Scientist: The target is a small ubiquitin-related modifier from Coccomyxa: MADEEATQAPQQDVKPEIKQDVQHLTLTVVHQDGSRVPFRVKRTTLFDKLFKAYCQKKSLDQNTLVFMGSDGQRLNAHQTPAEFDMEDGDTIEVQTHAIGGRC

The starting nanobody, numbered sequentially rather than by an antibody scheme, is: QVQLQESGGGLVQAGGSLRLSCAASGRTSIVNSMGWFRQAPGKEREFVAAIDWYDGSTNYADSVKGRFTISRDNAKNTVYLQMNSLKPEDTAVYYCAAMMISVDDDKSGYWGQGTQVTVSS

Backbone model:
């Protein structure tokens, strides 16, 4: 998809005193076709960024998809993982927006 | 959180073949792709090949296309680099890398310690 996949991985020589400990978590987007794509996000990241990254990765149109949290709640672009008290390792289910997709 | 163990390096004559392996352990569910980079003495580390962990798509540097093949075994959390028709120019330390997708522009990944490949004339 994008050539950014070849980006050089950094050296992992991190000191314990790092003060920018913005909580990161891995959320895995699971599609009904069985595919899984893990993403590293901050608890304060707008879901818009995650949805766009997923759609770019899969070459999908964001307007055709619905993203659901583990409790079946629809996730909206202006919300964050913190608003749903998401934890590291949580999954997001993505489904095709079949009903009403014509506007 | 992810540990990488390379193996398969060594000395081989030009025209020969080697297969590198990289076994991932730890929290491998966070890995999006794995690949190989190499660094020859006096040169910068360069990309060799990568494979997407989930859909299997591959990407190769031009200098190795047609000679090297990357593959994966997800059940073993292992990627392989089959290196055929080796040339003295392929001599380098080969590093395995595991890469994640970060949506906040943080570049995150893990490196192996590297394995030496030496191709003699």

Where does it sit?

Colleague: On the target's strands around Pro38 to Lys42 and the helix carrying Lys49 and Lys57. The binder's CDR3 lies along them, with Ile101 and Val103 hydrogen-bonding backbone to backbone with target Arg40. All structures and binding effects here are computed estimates that await experimental confirmation.

Scientist: Would R27L/N32Q, in CDR1, bind more weakly or more strongly than the starting design, our first incumbent?

Colleague: Far more weakly, most likely. Binder Arg27 forms a salt bridge with target Asp88, which leucine cannot do, and Asn32 hydrogen-bonds to target Lys57. The variant has no reliable pose, so its contacts are unknown.

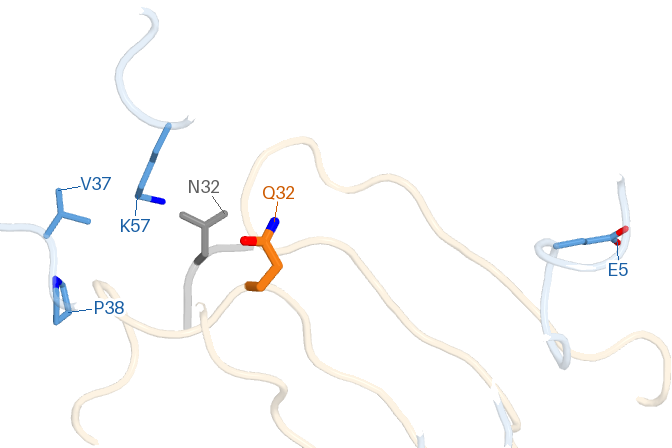
N32Q near target Val37, Pro38 and Lys57, with the old side chain gray, the new one orange and target residues blue. Each close-up shows one of several predicted models, with close polar atoms joined by dashes; the text goes by what most predictions agree on, which may be fewer bonds.

Scientist: Is D52Y/S108D likely to make the binder stickier?

Colleague: No, likely much less sticky. Asp52 in CDR2 pairs with target Lys57, and Ser108 in CDR3 hydrogen-bonds to target Arg40. Tyrosine gives up a complementary charge, a plausible cost, though no dependable pose shows it.

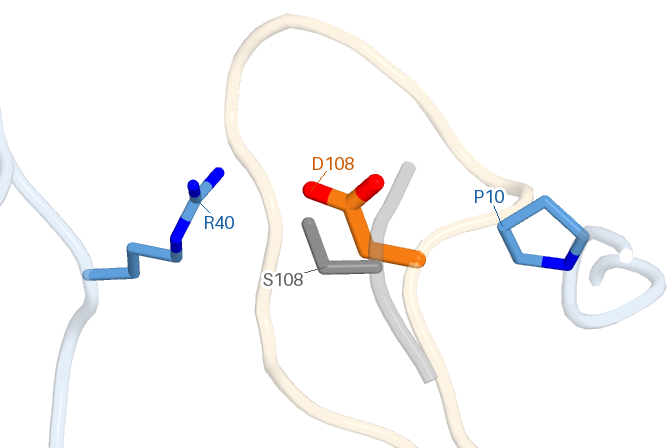
S108D, overlaid on the earlier pose, near target Pro10 and Arg40.

Scientist: Is Y110Q predicted to bind more strongly?

Colleague: No, it appears weaker. Neither side chain holds a steady target contact from this CDR3 position. The pose shifts, but the contacts don't explain the loss.

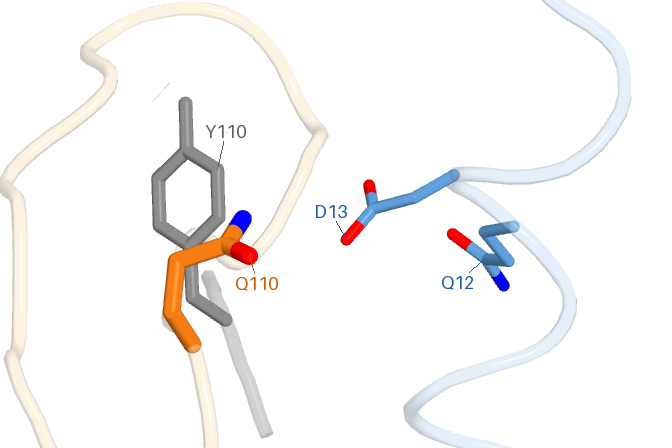
Y110Q near target Gln12 and Asp13.

Scientist: Is I30L/D52N favourable or unfavourable?

Colleague: Strongly unfavourable, by prediction, with no clear pose. Ile30 in CDR1 rests against target Thr26, and leucine branches differently. Asparagine keeps Asp52's shape but lacks its charge for Lys57. Either could be responsible.

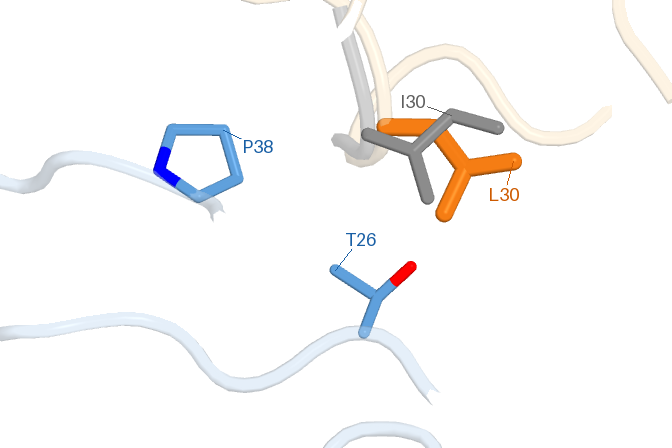
I30L, overlaid on the earlier pose, near target Thr26 and Pro38.

Scientist: Up, down or flat for S29D?

Colleague: Predicted binding is flat. Serine and aspartate both only graze target Pro38 from CDR1. The pose shifts and binder Met100 settles against Arg40, without evident benefit, so the starting design stays.

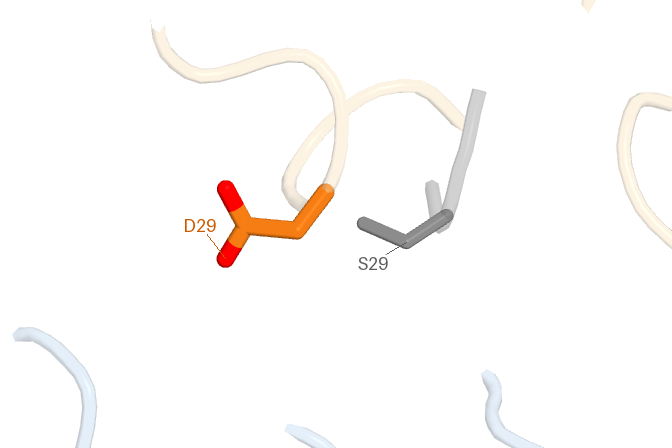
S29D, with no target residue close enough to draw.

Scientist: Would S29E/N32L/Y54L/D104N be weaker or stronger?

Colleague: Much weaker, most likely, and its placement is uncertain. Asp104 in CDR3 bridges to target Lys49 and hydrogen-bonds to Thr45 and the Lys42 backbone. Neutralising it could be costly, but Asn32's hydrogen bond and Tyr54's ring against Pro38 go too.

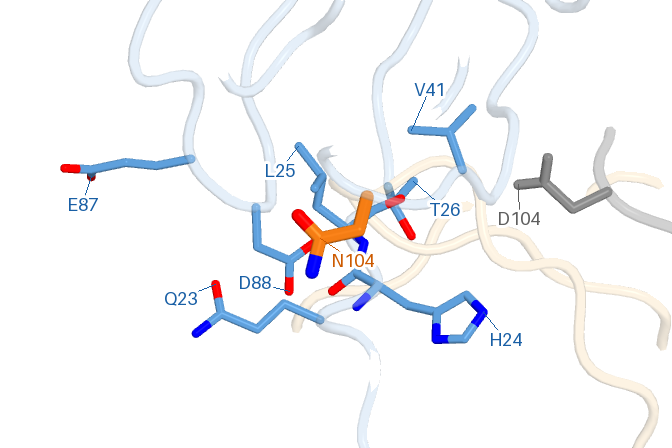
D104N, overlaid on the earlier pose, near target His24, Thr26 and Asp88.

Scientist: Does M100Q make it stickier?

Colleague: Yes, likely stickier, and it becomes the incumbent. Met100 in CDR3 only brushes target Arg40, while glutamine brushes Arg40 and Thr26 in a shifted pose. An amide may suit those polar neighbours, though such faint contacts explain little.

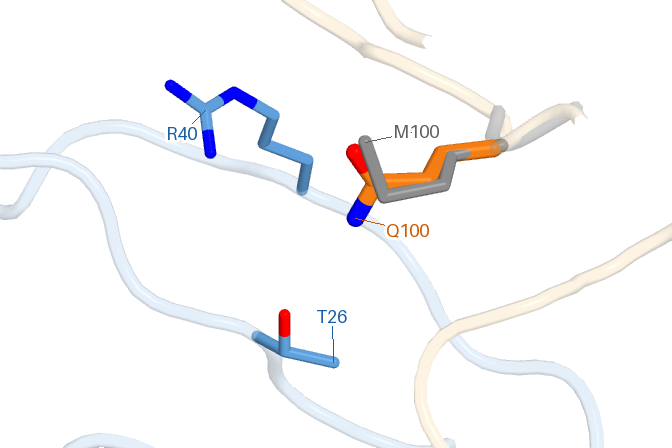
M100Q near target Thr26 and Arg40.

Scientist: With Gln100 in place, is S102I/D104N predicted to bind more strongly?

Colleague: No, it appears far weaker and cannot be placed reliably. Ser102 in CDR3 lies against the charged Arg40, and isoleucine brings nonpolar bulk there. Asn104 again removes the charge facing Lys49.

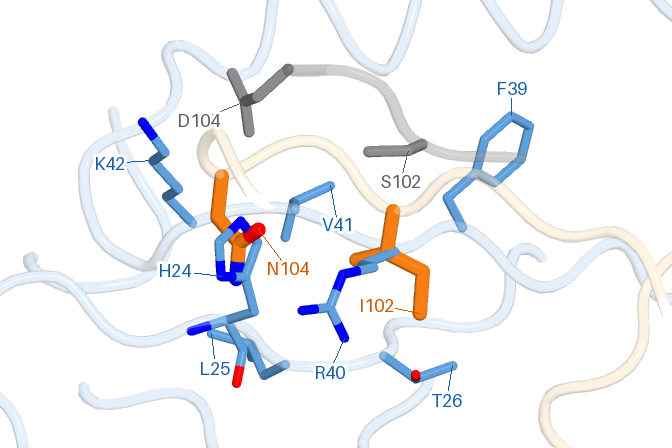
S102I/D104N, overlaid on the earlier pose, near target Phe39, Arg40 and Lys42.

Scientist: Is N32S/D52L/I101V/S102R favourable?

Colleague: It looks very unfavourable, with no trustworthy pose. Asn32's contacts are now faint, but Asp52 still pairs with Lys57, and Ile101 lies against target Phe39 and Lys57. Leucine drops the charge, valine shortens the hydrophobic reach, and Arg102 could repel Arg40. Their effects can't be separated.

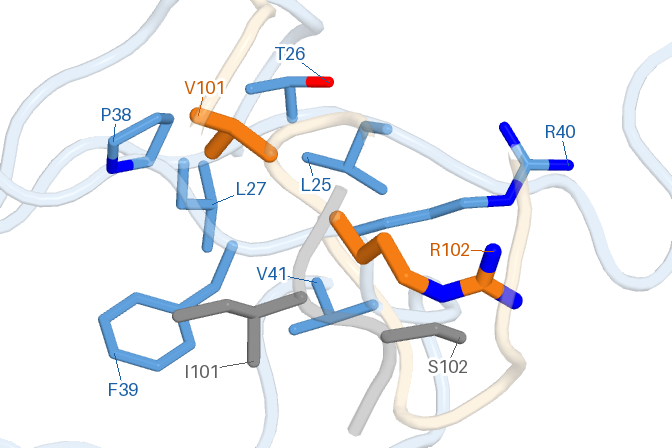
I101V/S102R, overlaid on the earlier pose, near target Pro38, Phe39 and Arg40.

Scientist: Up, down or flat for R27H/V103Y?

Colleague: Sharply down, as modelled, without a settled pose. Val103 nestles among target Phe39, Val41, Lys49 and Leu50, where tyrosine may be too large. Histidine, short and mostly neutral, is also a poor substitute for Arg27 opposite Asp88.

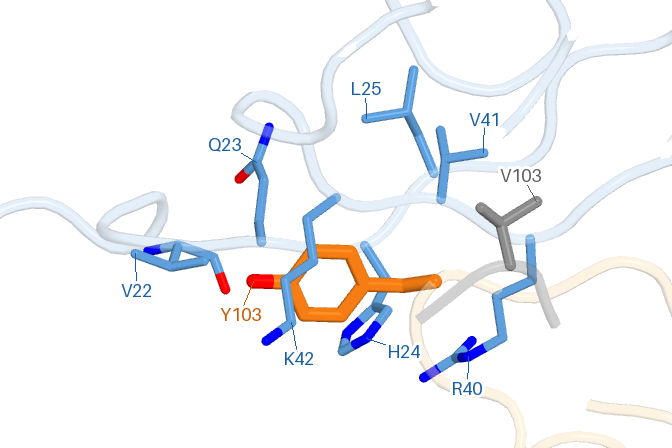
V103Y, overlaid on the earlier pose, near target His24, Arg40 and Val41.

Scientist: Would R27L/I30L/V103L/D105W be weaker or stronger?

Colleague: Far weaker, most likely, and the pose is doubtful. It removes the partner for Asp88 and reshapes two packing side chains, Ile30 and Val103. It also puts a bulky ring where Asp105 in CDR3 just skims target His24.

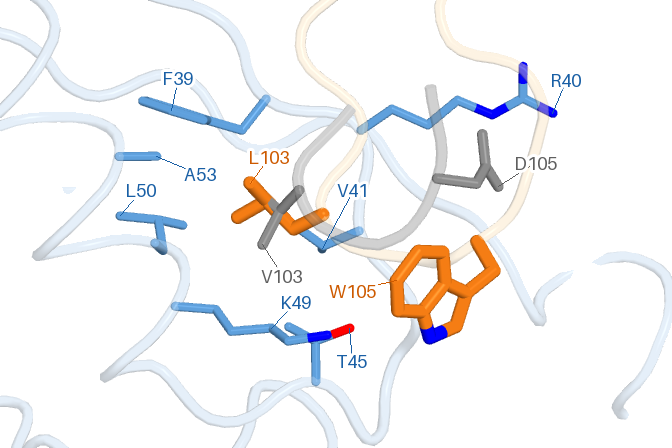
V103L/D105W near target Phe39, Val41, Lys49 and Leu50.

Scientist: Is R27Y/S29E/N32Q/D104K likely to be stickier?

Colleague: No, likely much less sticky, with no firm pose. Ser29 and Asn32 touch the target lightly, but Arg27 and Asp104 each hold a salt bridge. Both lose the matching charge, and Lys104 might repel target Lys49.

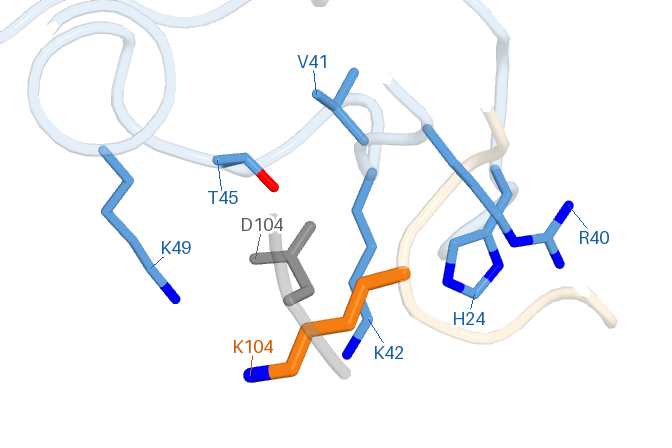
D104K, overlaid on the earlier pose, near target Lys42, Thr45 and Lys49.

Scientist: Is N59I/S102D predicted to bind more strongly?

Colleague: Yes, it appears stronger and takes over as incumbent. Asp102 keeps serine's packing against Arg40 and adds a salt bridge. As the pose shifts, Ser108 regains its hydrogen bond to Arg40, while Asp104 loses its bond to the Lys42 backbone. The new charge pair is the likeliest explanation, since position 59 in CDR2 has no steady contact either way, but neither mutation appears alone.

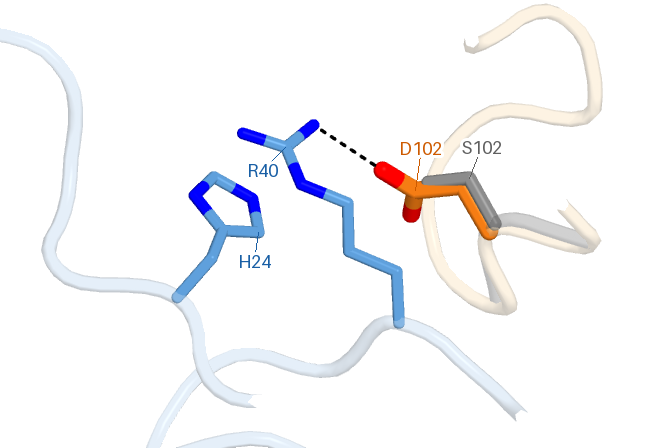
S102D near target His24 and Arg40.

Scientist: Is S29D/Y54N favourable or unfavourable on that background?

Colleague: Neither; it looks neutral, so the incumbent stays. Position 54 in CDR2 trades packing against Pro38 for a hydrogen bond to the target's Arg36 backbone. Asp29 still only grazes Pro38, and Ser108 lets go of Arg40. Gains and losses may cancel.

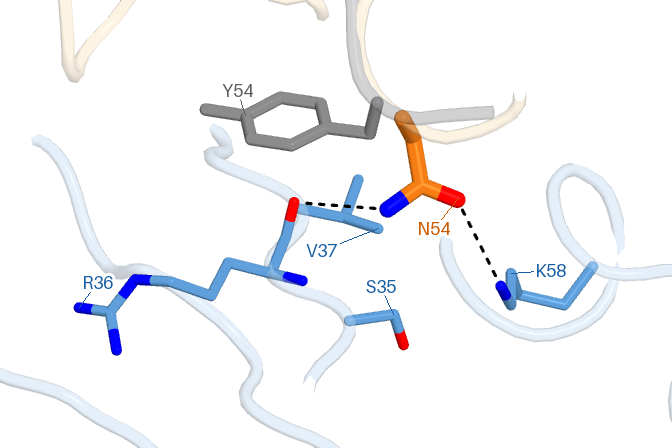
Y54N, with the old binder overlaid on the new pose, near target Ser35, Arg36 and Val37.

Scientist: Up, down or flat for I101Y?

Colleague: Down, by prediction. Tyrosine keeps the Phe39 contact and the backbone bond to Arg40, but loses isoleucine's packing against Lys57. In the shifted pose, binder Asn32 bonds to the Pro38 backbone and binder Asp55 pairs with Lys57, apparently without compensating. A branched aliphatic chain seems to fit better here than a flat ring.

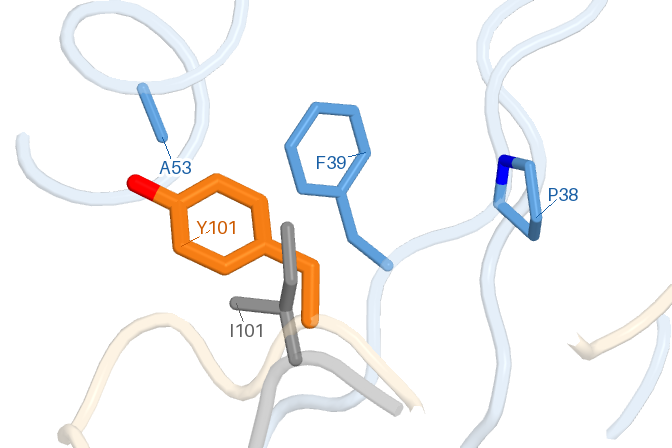
I101Y, with the old binder overlaid on the new pose, near target Pro38, Phe39 and Ala53.

Scientist: Would D104Y be weaker or stronger?

Colleague: Far weaker, most likely, with no reliable pose. This design isolates position 104, where aspartate hydrogen-bonds to Thr45 and pairs with Lys49. Together with the asparagine and lysine variants, it suggests that the spot needs a small, negatively charged side chain.

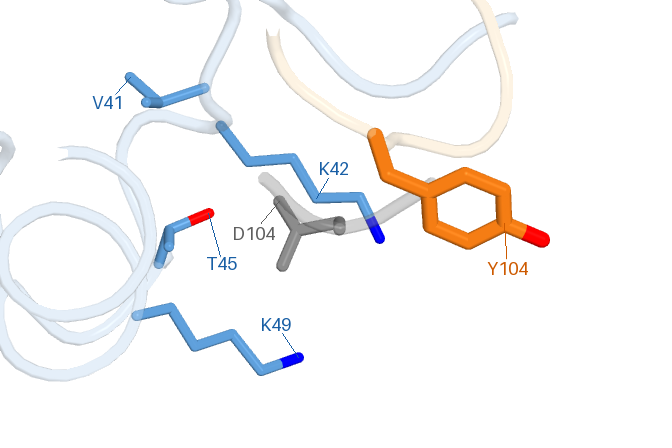
D104Y, overlaid on the earlier pose, near target Lys42, Thr45 and Lys49.

Scientist: Does Y54N/K107P/S108I/G109A make it stickier?

Colleague: Yes, likely stickier, and it is the new incumbent. Asn54 again swaps Pro38 packing for the Arg36 backbone bond, while Asn32 now lies against Pro38 and bonds to its backbone. Ile108 packs against Arg40 instead of hydrogen-bonding to it, and Gln100 packs there too, though Val103 loses touch with Lys49. Positions 107 and 109 have no steady contact before or after, but proline and alanine might stiffen CDR3. No single mutation can take the credit.

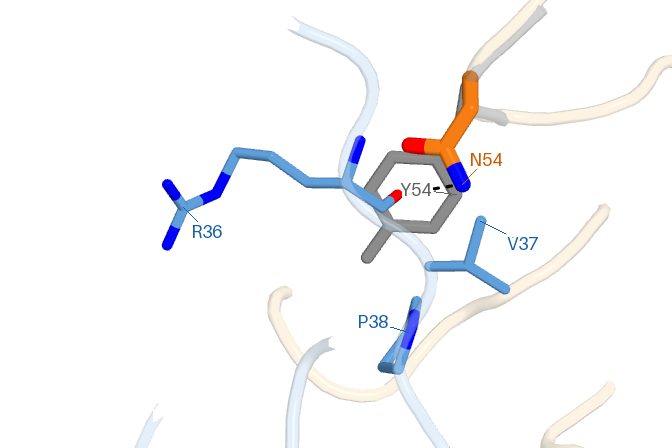
Y54N, with the old binder overlaid on the new pose, near target Arg36, Val37 and Pro38.

Scientist: Is D105G predicted to bind more strongly?

Colleague: No, it appears far weaker, and the pose becomes uncertain. Asp105 has no steady target contact, so the interface doesn't explain this. Glycine may loosen the loop beside Asp104.

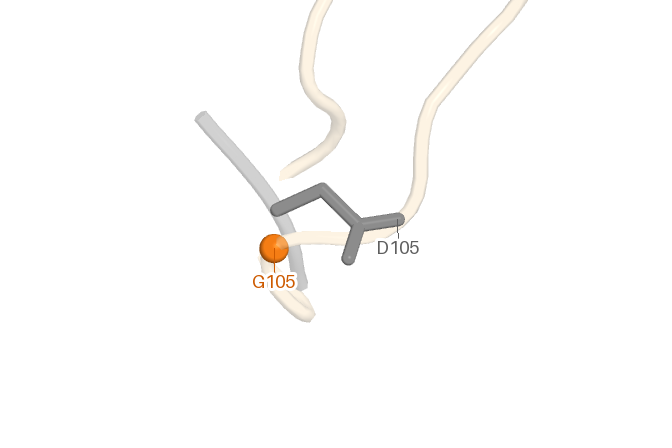
D105G, with no target residue close enough to draw.

Scientist: Which design is best overall?

Colleague: The one carrying Y54N/N59I/M100Q/S102D/K107P/S108I/G109A. It is predicted to bind far better than the start, with a confidently modelled interface: QVQLQESGGGLVQAGGSLRLSCAASGRTSIVNSMGWFRQAPGKEREFVAAIDWNDGSTIYADSVKGRFTISRDNAKNTVYLQMNSLKPEDTAVYYCAAMQIDVDDDPIAYWGQGTQVTVSS

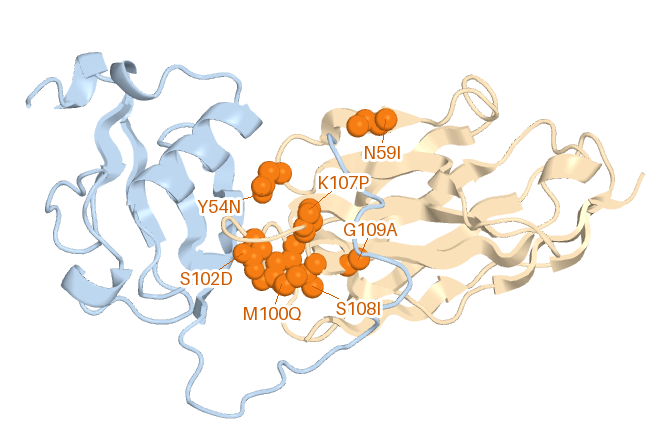
The final complex, with the target pale blue, the binder pale orange and the side chains that differ from the start as orange spheres.

Scientist: So what does this target want from a binder?

Colleague: The predictions favour a CDR3 that pairs its backbone with target Arg40 and presents compact hydrophobic side chains, Ile101 and Val103, to the surface around Phe39. Around that core they favour complementary charges: binder Asp52 for target Lys57, Asp102 for Arg40, Asp104 for Lys49 and Arg27 for Asp88. Gln100 and Ile108 flank Arg40, Ile30 rests on Thr26, and the small amides Asn32 and Asn54 reach exposed target backbone.

They disfavour removing or reversing those charges and putting aromatic bulk at 101, 104 or possibly 103, although much of this evidence comes from combined mutations. They also favour keeping Asp105 and Tyr110, whose replacement lowers predicted binding even though neither holds a steady contact with the target.